User: What surface does this minibinder cover on its target, a SKP1-like protein from Pentapetalae?

Target: MSSPTKILLKSSDGEVFEVDEAVALESQTIKHLIEDDCAGSNIPLPNVTSKILAKVIEYSKRHVEASSKTEDKAAEDELKVFDAEFVKVDQGTLFDLILAANYLNIKSLLDLTCQTVADMIKGKTPEEIRKTFNIKNDFTPEEEEEVRRENAWAFE

Starting binder: NKKAEKILKKLEEQAERVREDAQNNPDPIEVIILLALIVEIKEEIKDPDVSDEEKKDFLEWVIDVLVKLKLFQ

Backbone model:
Amino acid sequence: MSSPTKILLKSSDGEVFEVDEAVALESQTIKHLIEDDCAGSNIPLPNVTSKILAKVIEYSKRHVEASSKTEDKAAEDELKVFDAEFVKVDQGTLFDLILAANYLNIKSLLDLTCQTVADMIKGKTPEEIRKTFNIKNDFTPEEEEEVRRENAWAFE
Amino acid sequence: NKKAEKILKKLEEQAERVREDAQNNPDPIEVIILLALIVEIKEEIKDPDVSDEEKKDFLEWVIDVLVKLKLFQ
Repeated sequence: MSSPTKILLKSSDGEVFEVDEAVALESQTIKHLIEDDCAGSNIPLPNVTSKILAKVIEYSKRHVEASSKTEDKAAEDELKVFDAEFVKVDQGTLFDLILAANYLNIKSLLDLTCQTVADMIKGKTPEEIRKTFNIKNDFTPEEEEEVRRENAWAFE
Repeated sequence: NKKAEKILKKLEEQAERVREDAQNNPDPIEVIILLALIVEIKEEIKDPDVSDEEKKDFLEWVIDVLVKLKLFQ
């Protein structure tokens, strides 16, 4: 039996987080950095703030924990409850989590957070989506017609 | 399913271009909506309870959103 290897992650605002290697390996981006250059060294994450990195680590720890209990239906249900509560955050935090999950290539977190946004927009008109996310409407009819022509295959 | 796969491929290529062009400081809401639509398309095409007609209606909605929000490039 060996002690868990520790990995040091440095956020964009300079905070250092010490995590078990198993937790760090939930990120394919971090996994590749470990394999290529940083044998247990400080890994800088310039695109992820300490606030967001803390949440990513919380998510990854919980999912690593759950992977050891694959036959336990109660543990599976508890993980589903955890995930549902995890995404009950303000819109700005949700977007930051999506960008972090995409950068860090944490597929399950990306799927969870992107599905949350997808649920917010599903069935809404483009105008309603614009209002939801405060998106500027500066698209001219000429520009729209050009896009439709360039993507005619989509309208067949 | 062919149309859904073609849309998905185009969106994944566009999302990758936006990520690679970070030096131009791309609008994060564009990337976020693209990623969300990618996830939803993948879920819809896997779901055996979604009929072919429902998939068609869904894809028409996706296209309308992509065009009207200036996300198709």

Expert: It covers the target's C-terminal helices and loops. Binder helix 2 lies along a largely nonpolar stretch from Phe95 to Ile135, helix 3 and the tail reach from Ile121 to Phe155, and helix 1 meets Trp153. All structures and outcomes here are computed estimates, not measurements.

User: What does Pro28Ser + Ile29Ala + Val39Ala do in binder helix 2?

Expert: Predicted binding is reduced. Ala29 keeps target Ile135 but loses Phe95 and Phe133, Ala39 keeps Cys114 but loses Gln115, and Ser28 gives up a faint touch on Leu99. Smaller side chains probably leave this surface underfilled.

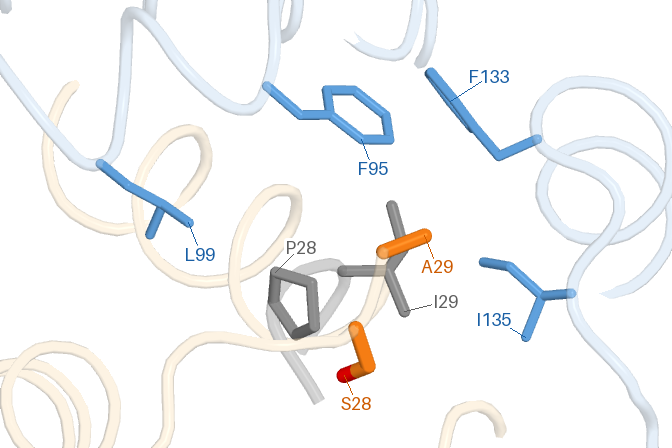
Ile29Ala and Pro28Ser near target Phe95, Leu99, Phe133 and Ile135, with old side chains gray, new ones orange and target residues blue. Dashes in these pictures mark polar contacts in a single prediction; the discussion ignores those that don't recur across predictions.

User: And Leu37Ala + Glu43Lys in helix 2, with Ile63Arg in helix 3?

Expert: Computed binding goes down sharply. Arg63 retains target Phe155 but loses Ala154, and binder Lys3 and Ile7 lose their hold on Ala154 and Trp153. Positions 37 and 43 have little contact to begin with. A charge at this nonpolar patch may unsettle neighboring helix 1.

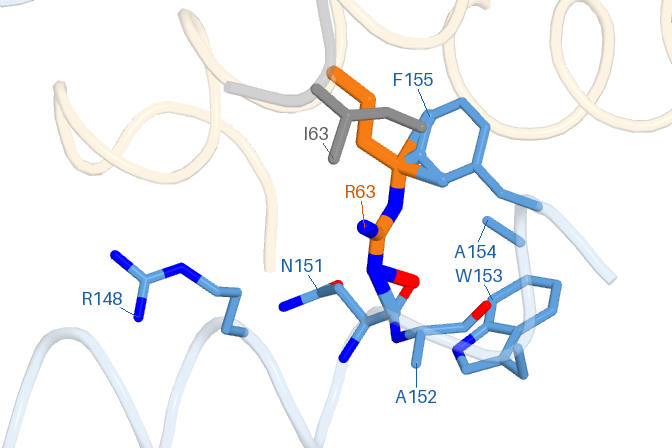
Ile63Arg beside target Trp153, Ala154 and Phe155.

User: How does Lys6Trp + Glu40Val + Phe72Asn fare?

Expert: It is inferior by the score. Trp6 in helix 1 meets target Trp153, as lysine does. Val40 in helix 2 contacts Ala118 and Lys122, without glutamate's hydrogen bond to Gln115 or salt bridge to Lys122. In the tail, Asn72 only grazes Val147 and Asn151, where phenylalanine covers both plus Ala154. Losing that ring plausibly contributes.

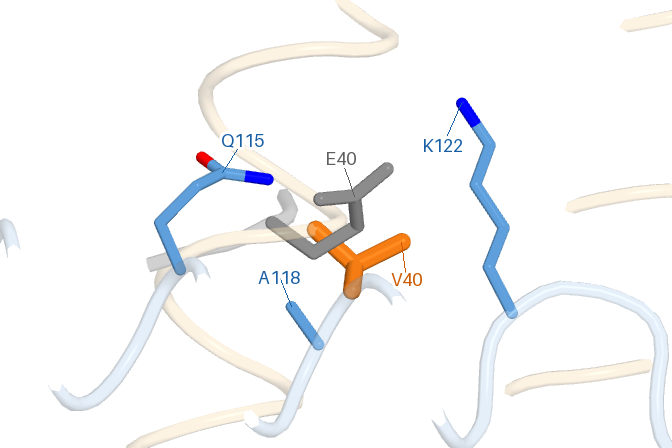
Glu40Val with target Gln115, Ala118 and Lys122.

User: What about Lys3Met + Trp61Met?

Expert: Predicted binding is greatly reduced, and no reliable pose emerges. In the working design, Lys3 in helix 1 hydrogen-bonds to the backbone of target Ala154. Trp61 in helix 3 rests against Ile121 and Lys122 and hydrogen-bonds to the Lys124 backbone. Methionine can replace neither side-chain donor, so either loss could matter.

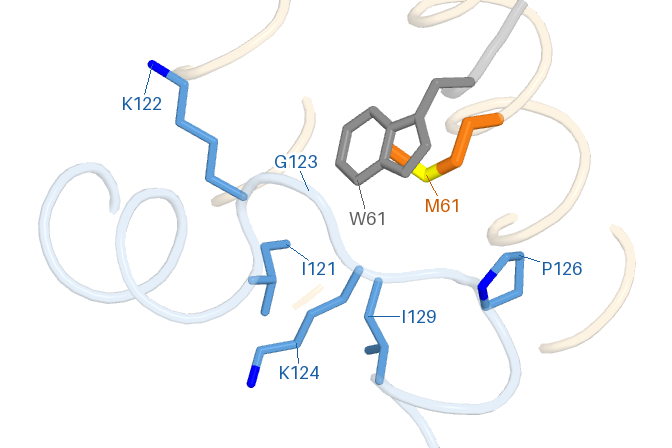
Trp61Met beside target Ile121, Lys122 and Lys124.

User: What happens with Ala36Tyr + Trp61Val + Lys70Ile?

Expert: The combination is computed to be very unfavorable, leaving the binder's placement uncertain. Ala36 in helix 2 sits against target Val117 and Ala118, where tyrosine may not fit. Valine lacks tryptophan's ring, and isoleucine cannot reproduce the salt bridge from tail residue Lys70 to target Asp138.

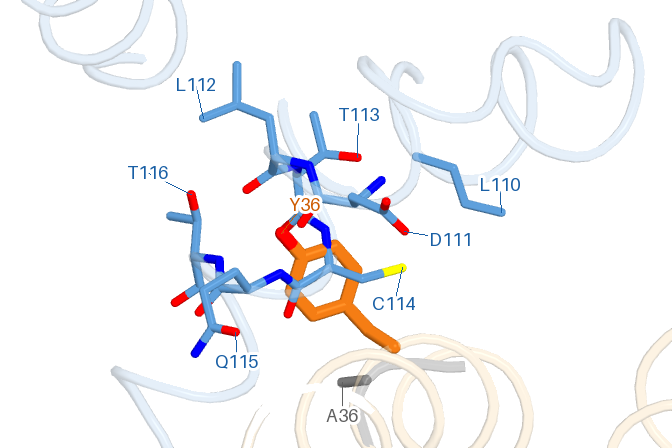
Ala36Tyr near target Leu110, Cys114 and Gln115, with the variant overlaid on the earlier design's pose.

User: And Glu43Asp + Val65Ala + Phe72Leu?

Expert: Computed binding drops steeply, with no trustworthy pose. All three side chains shrink. Glu43 only brushes target Gln115, but Val65 in helix 3 meets Ile129 and Phe72 covers Val147, so lost nonpolar bulk is a reasonable suspect.

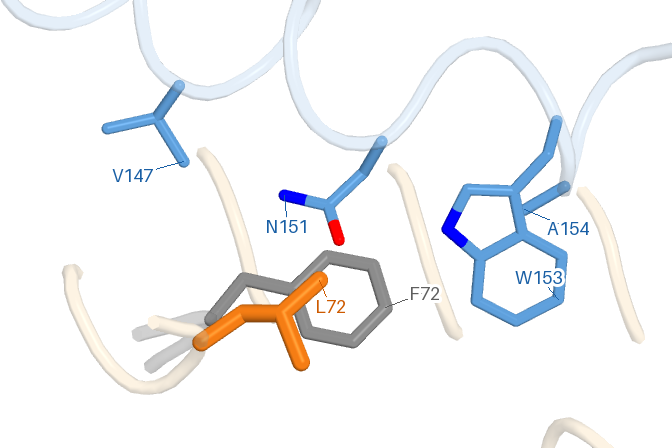
Phe72Leu near target Val147, Asn151 and Ala154.

User: How about Leu35Lys + Glu44Leu in helix 2, with Trp61Tyr?

Expert: This is far inferior by the score, and the complex cannot be modelled confidently. The mutations put a charge where Leu35 meets target Asn102 and remove Glu44's salt bridge to Lys122. Tyrosine is aromatic, but may be unable to match tryptophan's combination of packing and hydrogen bonding.

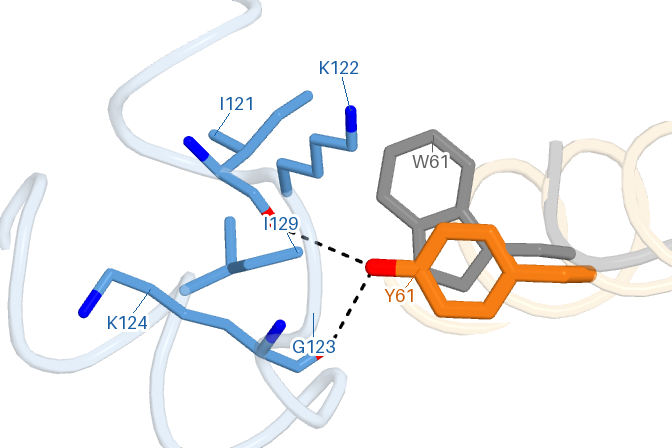
Trp61Tyr with target Ile121, Lys122 and Lys124.

User: What does Pro26Gln + Ile33Leu + Lys70Arg do?

Expert: Predicted binding is improved, and this becomes the working design. Arg70 keeps target Asp138 and Phe139 and adds a salt bridge to Glu143; its broad charged group seems suited to this acidic patch. In helix 2, Leu33 settles against Ile121 and Phe133, where isoleucine makes only glancing contacts. Position 26 has no lasting target contact either way.

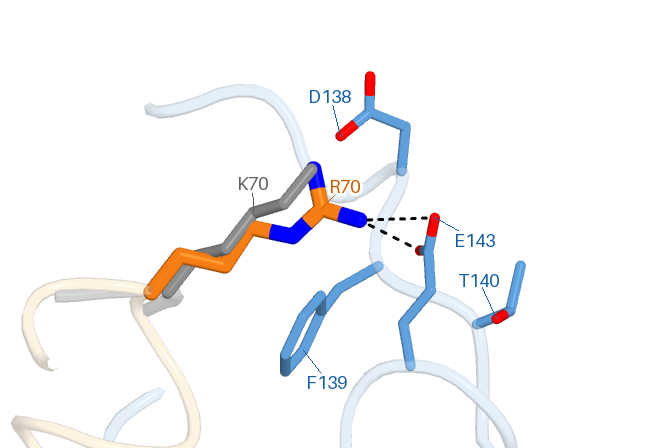
Lys70Arg near target Asp138, Phe139 and Glu143.

User: And Trp61Gln + Val67Gln in helix 3?

Expert: Computed binding goes down heavily, and the pose is unresolved. Binder Val67 normally nestles among target Glu144, Val147, Arg148 and Phe155. Polar glutamine probably replaces its packing, and that of Trp61, poorly.

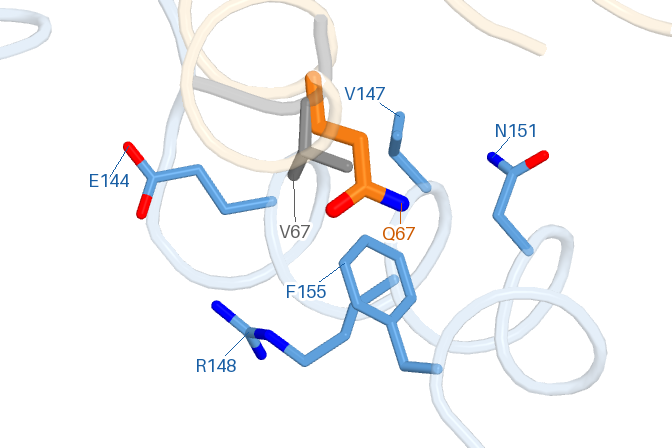
Val67Gln among target Glu144, Val147, Arg148 and Phe155.

User: What about Leu33Ile + Leu35Met + Lys68Glu?

Expert: The set is computed to be strongly unfavorable. Ile33 loses target Ile121, while Met35 adds Cys114. In helix 3, Glu68 forms salt bridges with Arg130 and Arg148, but stops packing against Glu144 and brings a like charge near it. Binder Leu69 and Phe72 also lose Pro126 and Ala154, respectively. The new charge pairs apparently do not compensate.

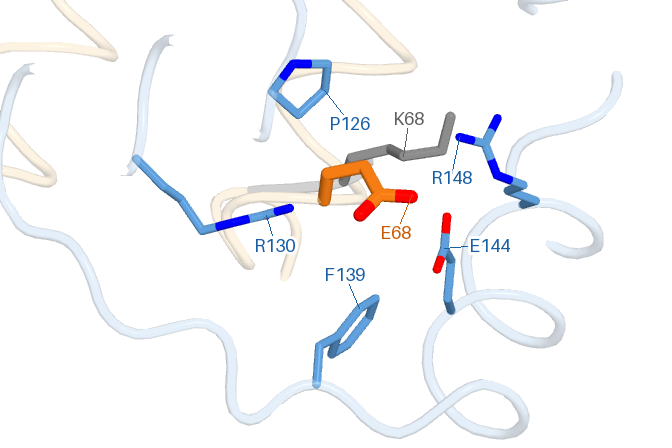
Lys68Glu near target Arg130, Glu144 and Arg148.

User: How does Ile7Leu + Glu40Leu fare?

Expert: It is superior by the score and is carried forward. Leu7 in helix 1 keeps target Trp153. Leu40 trades glutamate's polar bonds for packing against Ala118, Ile121 and Lys122, while binder Glu43 takes over the hydrogen bond to Gln115. Leucine reaches Ile121, which the earlier valine does not, so length may matter alongside nonpolar character.

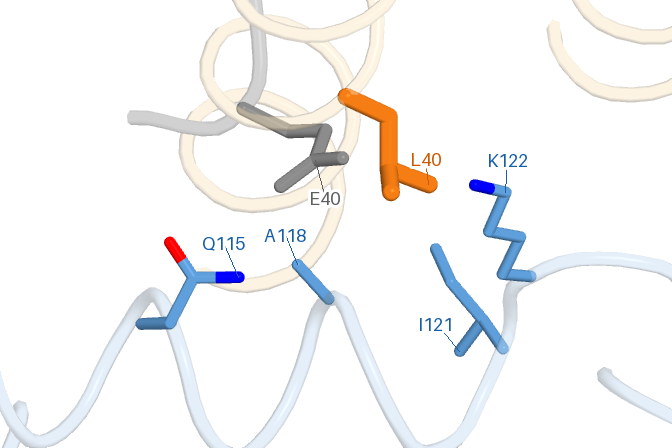
Glu40Leu with target Gln115, Ala118, Ile121 and Lys122.

User: And Lys3Arg + Leu33Ile?

Expert: Predicted binding is reduced. Arg3 adds a hydrogen bond to the backbone of target Glu156 but no longer packs against Ala154, which binder Phe72 also loses. Ile33 merely skims Phe133 and its neighbors, again suggesting that leucine's shape fits better.

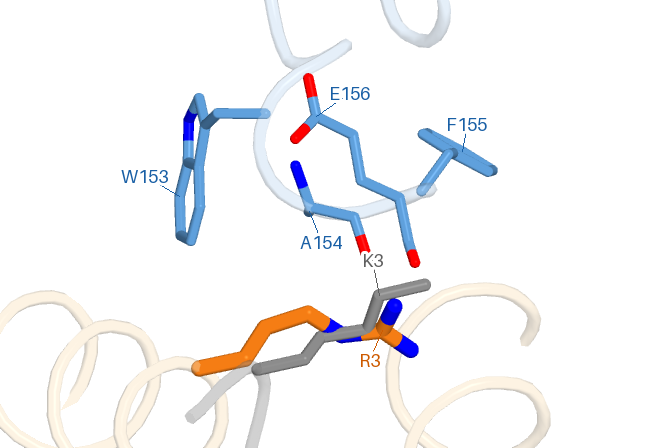
Lys3Arg beside target Ala154 and Glu156.

User: What happens with Leu7Phe + Pro28Asp + Asp64Asn?

Expert: Computed binding goes down. Phe7 and Asp28 keep target Trp153 and Leu99, and Asn64 in helix 3 gains a hydrogen bond to Arg148. However, binder Lys3 loses its bond to Ala154, Lys6 loses Trp153, and Ile29 loses Phe133. The larger ring may displace its helix 1 neighbors.

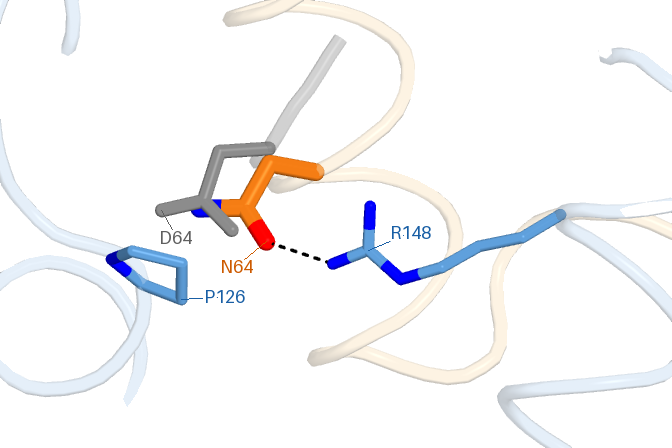
Asp64Asn near target Pro126 and Arg148.

User: How about Asn25Arg + Pro28Glu + Val39Thr in helix 2?

Expert: These are computed to be favorable and enter the working design. Where asparagine has no stable contact, Arg25 lies against target Phe95, forms a salt bridge with Asp96 and hydrogen-bonds to the Gly92 backbone. Glu28 keeps Leu99, and Thr39 keeps Gln115 and Ala118 but loses Cys114. Arginine's reach is the likeliest benefit, though it is not tested alone.

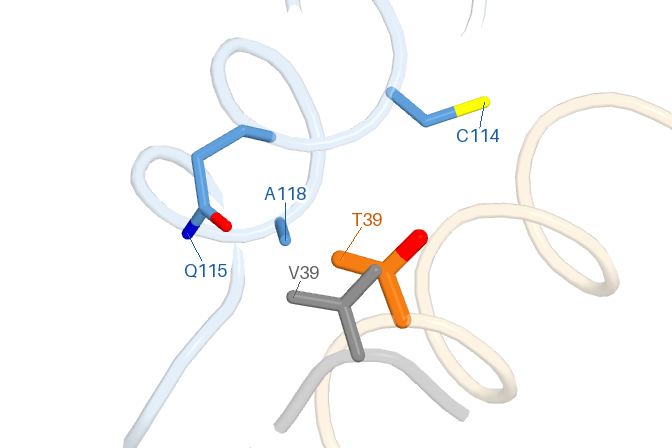
Val39Thr with target Cys114, Gln115 and Ala118.

User: What does Lys6Arg + Leu7Phe + Lys68Glu do?

Expert: The result is inferior by the score. Arg6 and Phe7 retain target Trp153, and Phe7 adds Asn151, but binder Lys3 again loses its bond to Ala154. Glu68 once more sits near Glu144, now without salt bridges, so repulsion may contribute.

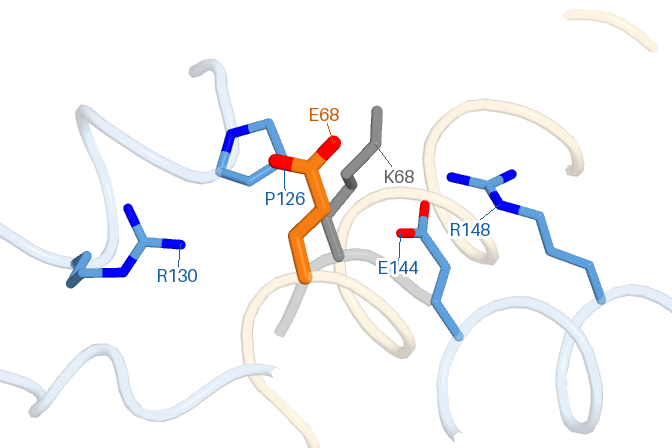
Lys68Glu near target Pro126, Arg130, Glu144 and Arg148.

User: And Lys10Phe + Ala15Leu in helix 1, with Glu43Asn?

Expert: Predicted binding is reduced. Phe10 makes firmer contact with target Trp153, position 15 stays off the interface, and Asn43 preserves the bond to Gln115. Farther away, binder Arg25 loses its bond to Gly92 and Ile29 loses Phe95. The mutated residues' own contacts do not explain the decline.

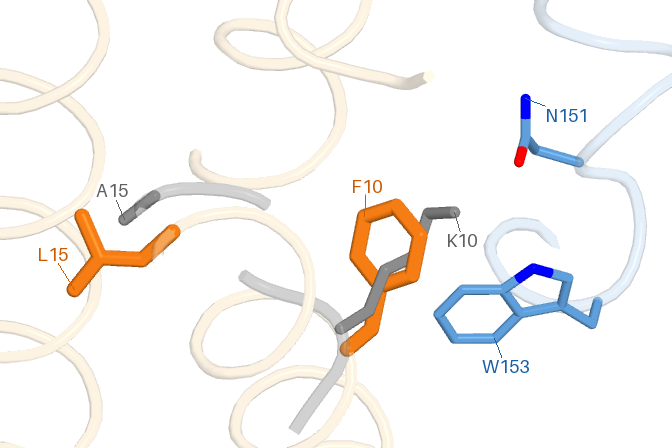
Lys10Phe and Ala15Leu, with target Asn151 and Trp153.

User: Which design comes out best, and what does this target want?

Expert: The round 14 design is far superior to the start by the score, with a confidently predicted interface. It carries Ile7Leu + Asn25Arg + Pro26Gln + Pro28Glu + Ile33Leu + Val39Thr + Glu40Leu + Lys70Arg.

Final binder: NKKAEKLLKKLEEQAERVREDAQNRQDEIEVILLLALITLIKEEIKDPDVSDEEKKDFLEWVIDVLVKLRLFQ

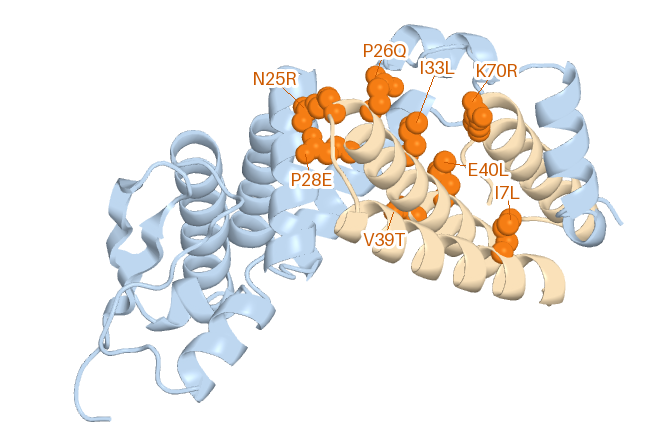
The final complex, with the target pale blue, the binder pale orange and side chains that differ from the start as orange spheres.

The predictions favor a nonpolar face on binder helix 2: Ile29 and Ile32 against target Phe95, Leu33 and Leu40 around Ile121, and small Ala36 against Val117 and Ala118. On helix 3 they favor Trp61 for packing and a backbone hydrogen bond, with nonpolar Ile63, Val65, Val67 and Leu69, followed by aromatic Phe72 in the tail. At the edges, they favor arginines at binder positions 25 and 70, facing target Asp96 and Asp138/Glu143, and Lys3 reaching the Ala154 backbone.

They disfavor replacing Trp61, since every such variant loses a dependable pose, and shrinking the nonpolar contacts or making them charged. Phenylalanine at binder position 7, isoleucine at 33 and glutamate at 68 also recur in variants with reduced predicted binding. Every round combines mutations, so these preferences for individual positions remain inferences.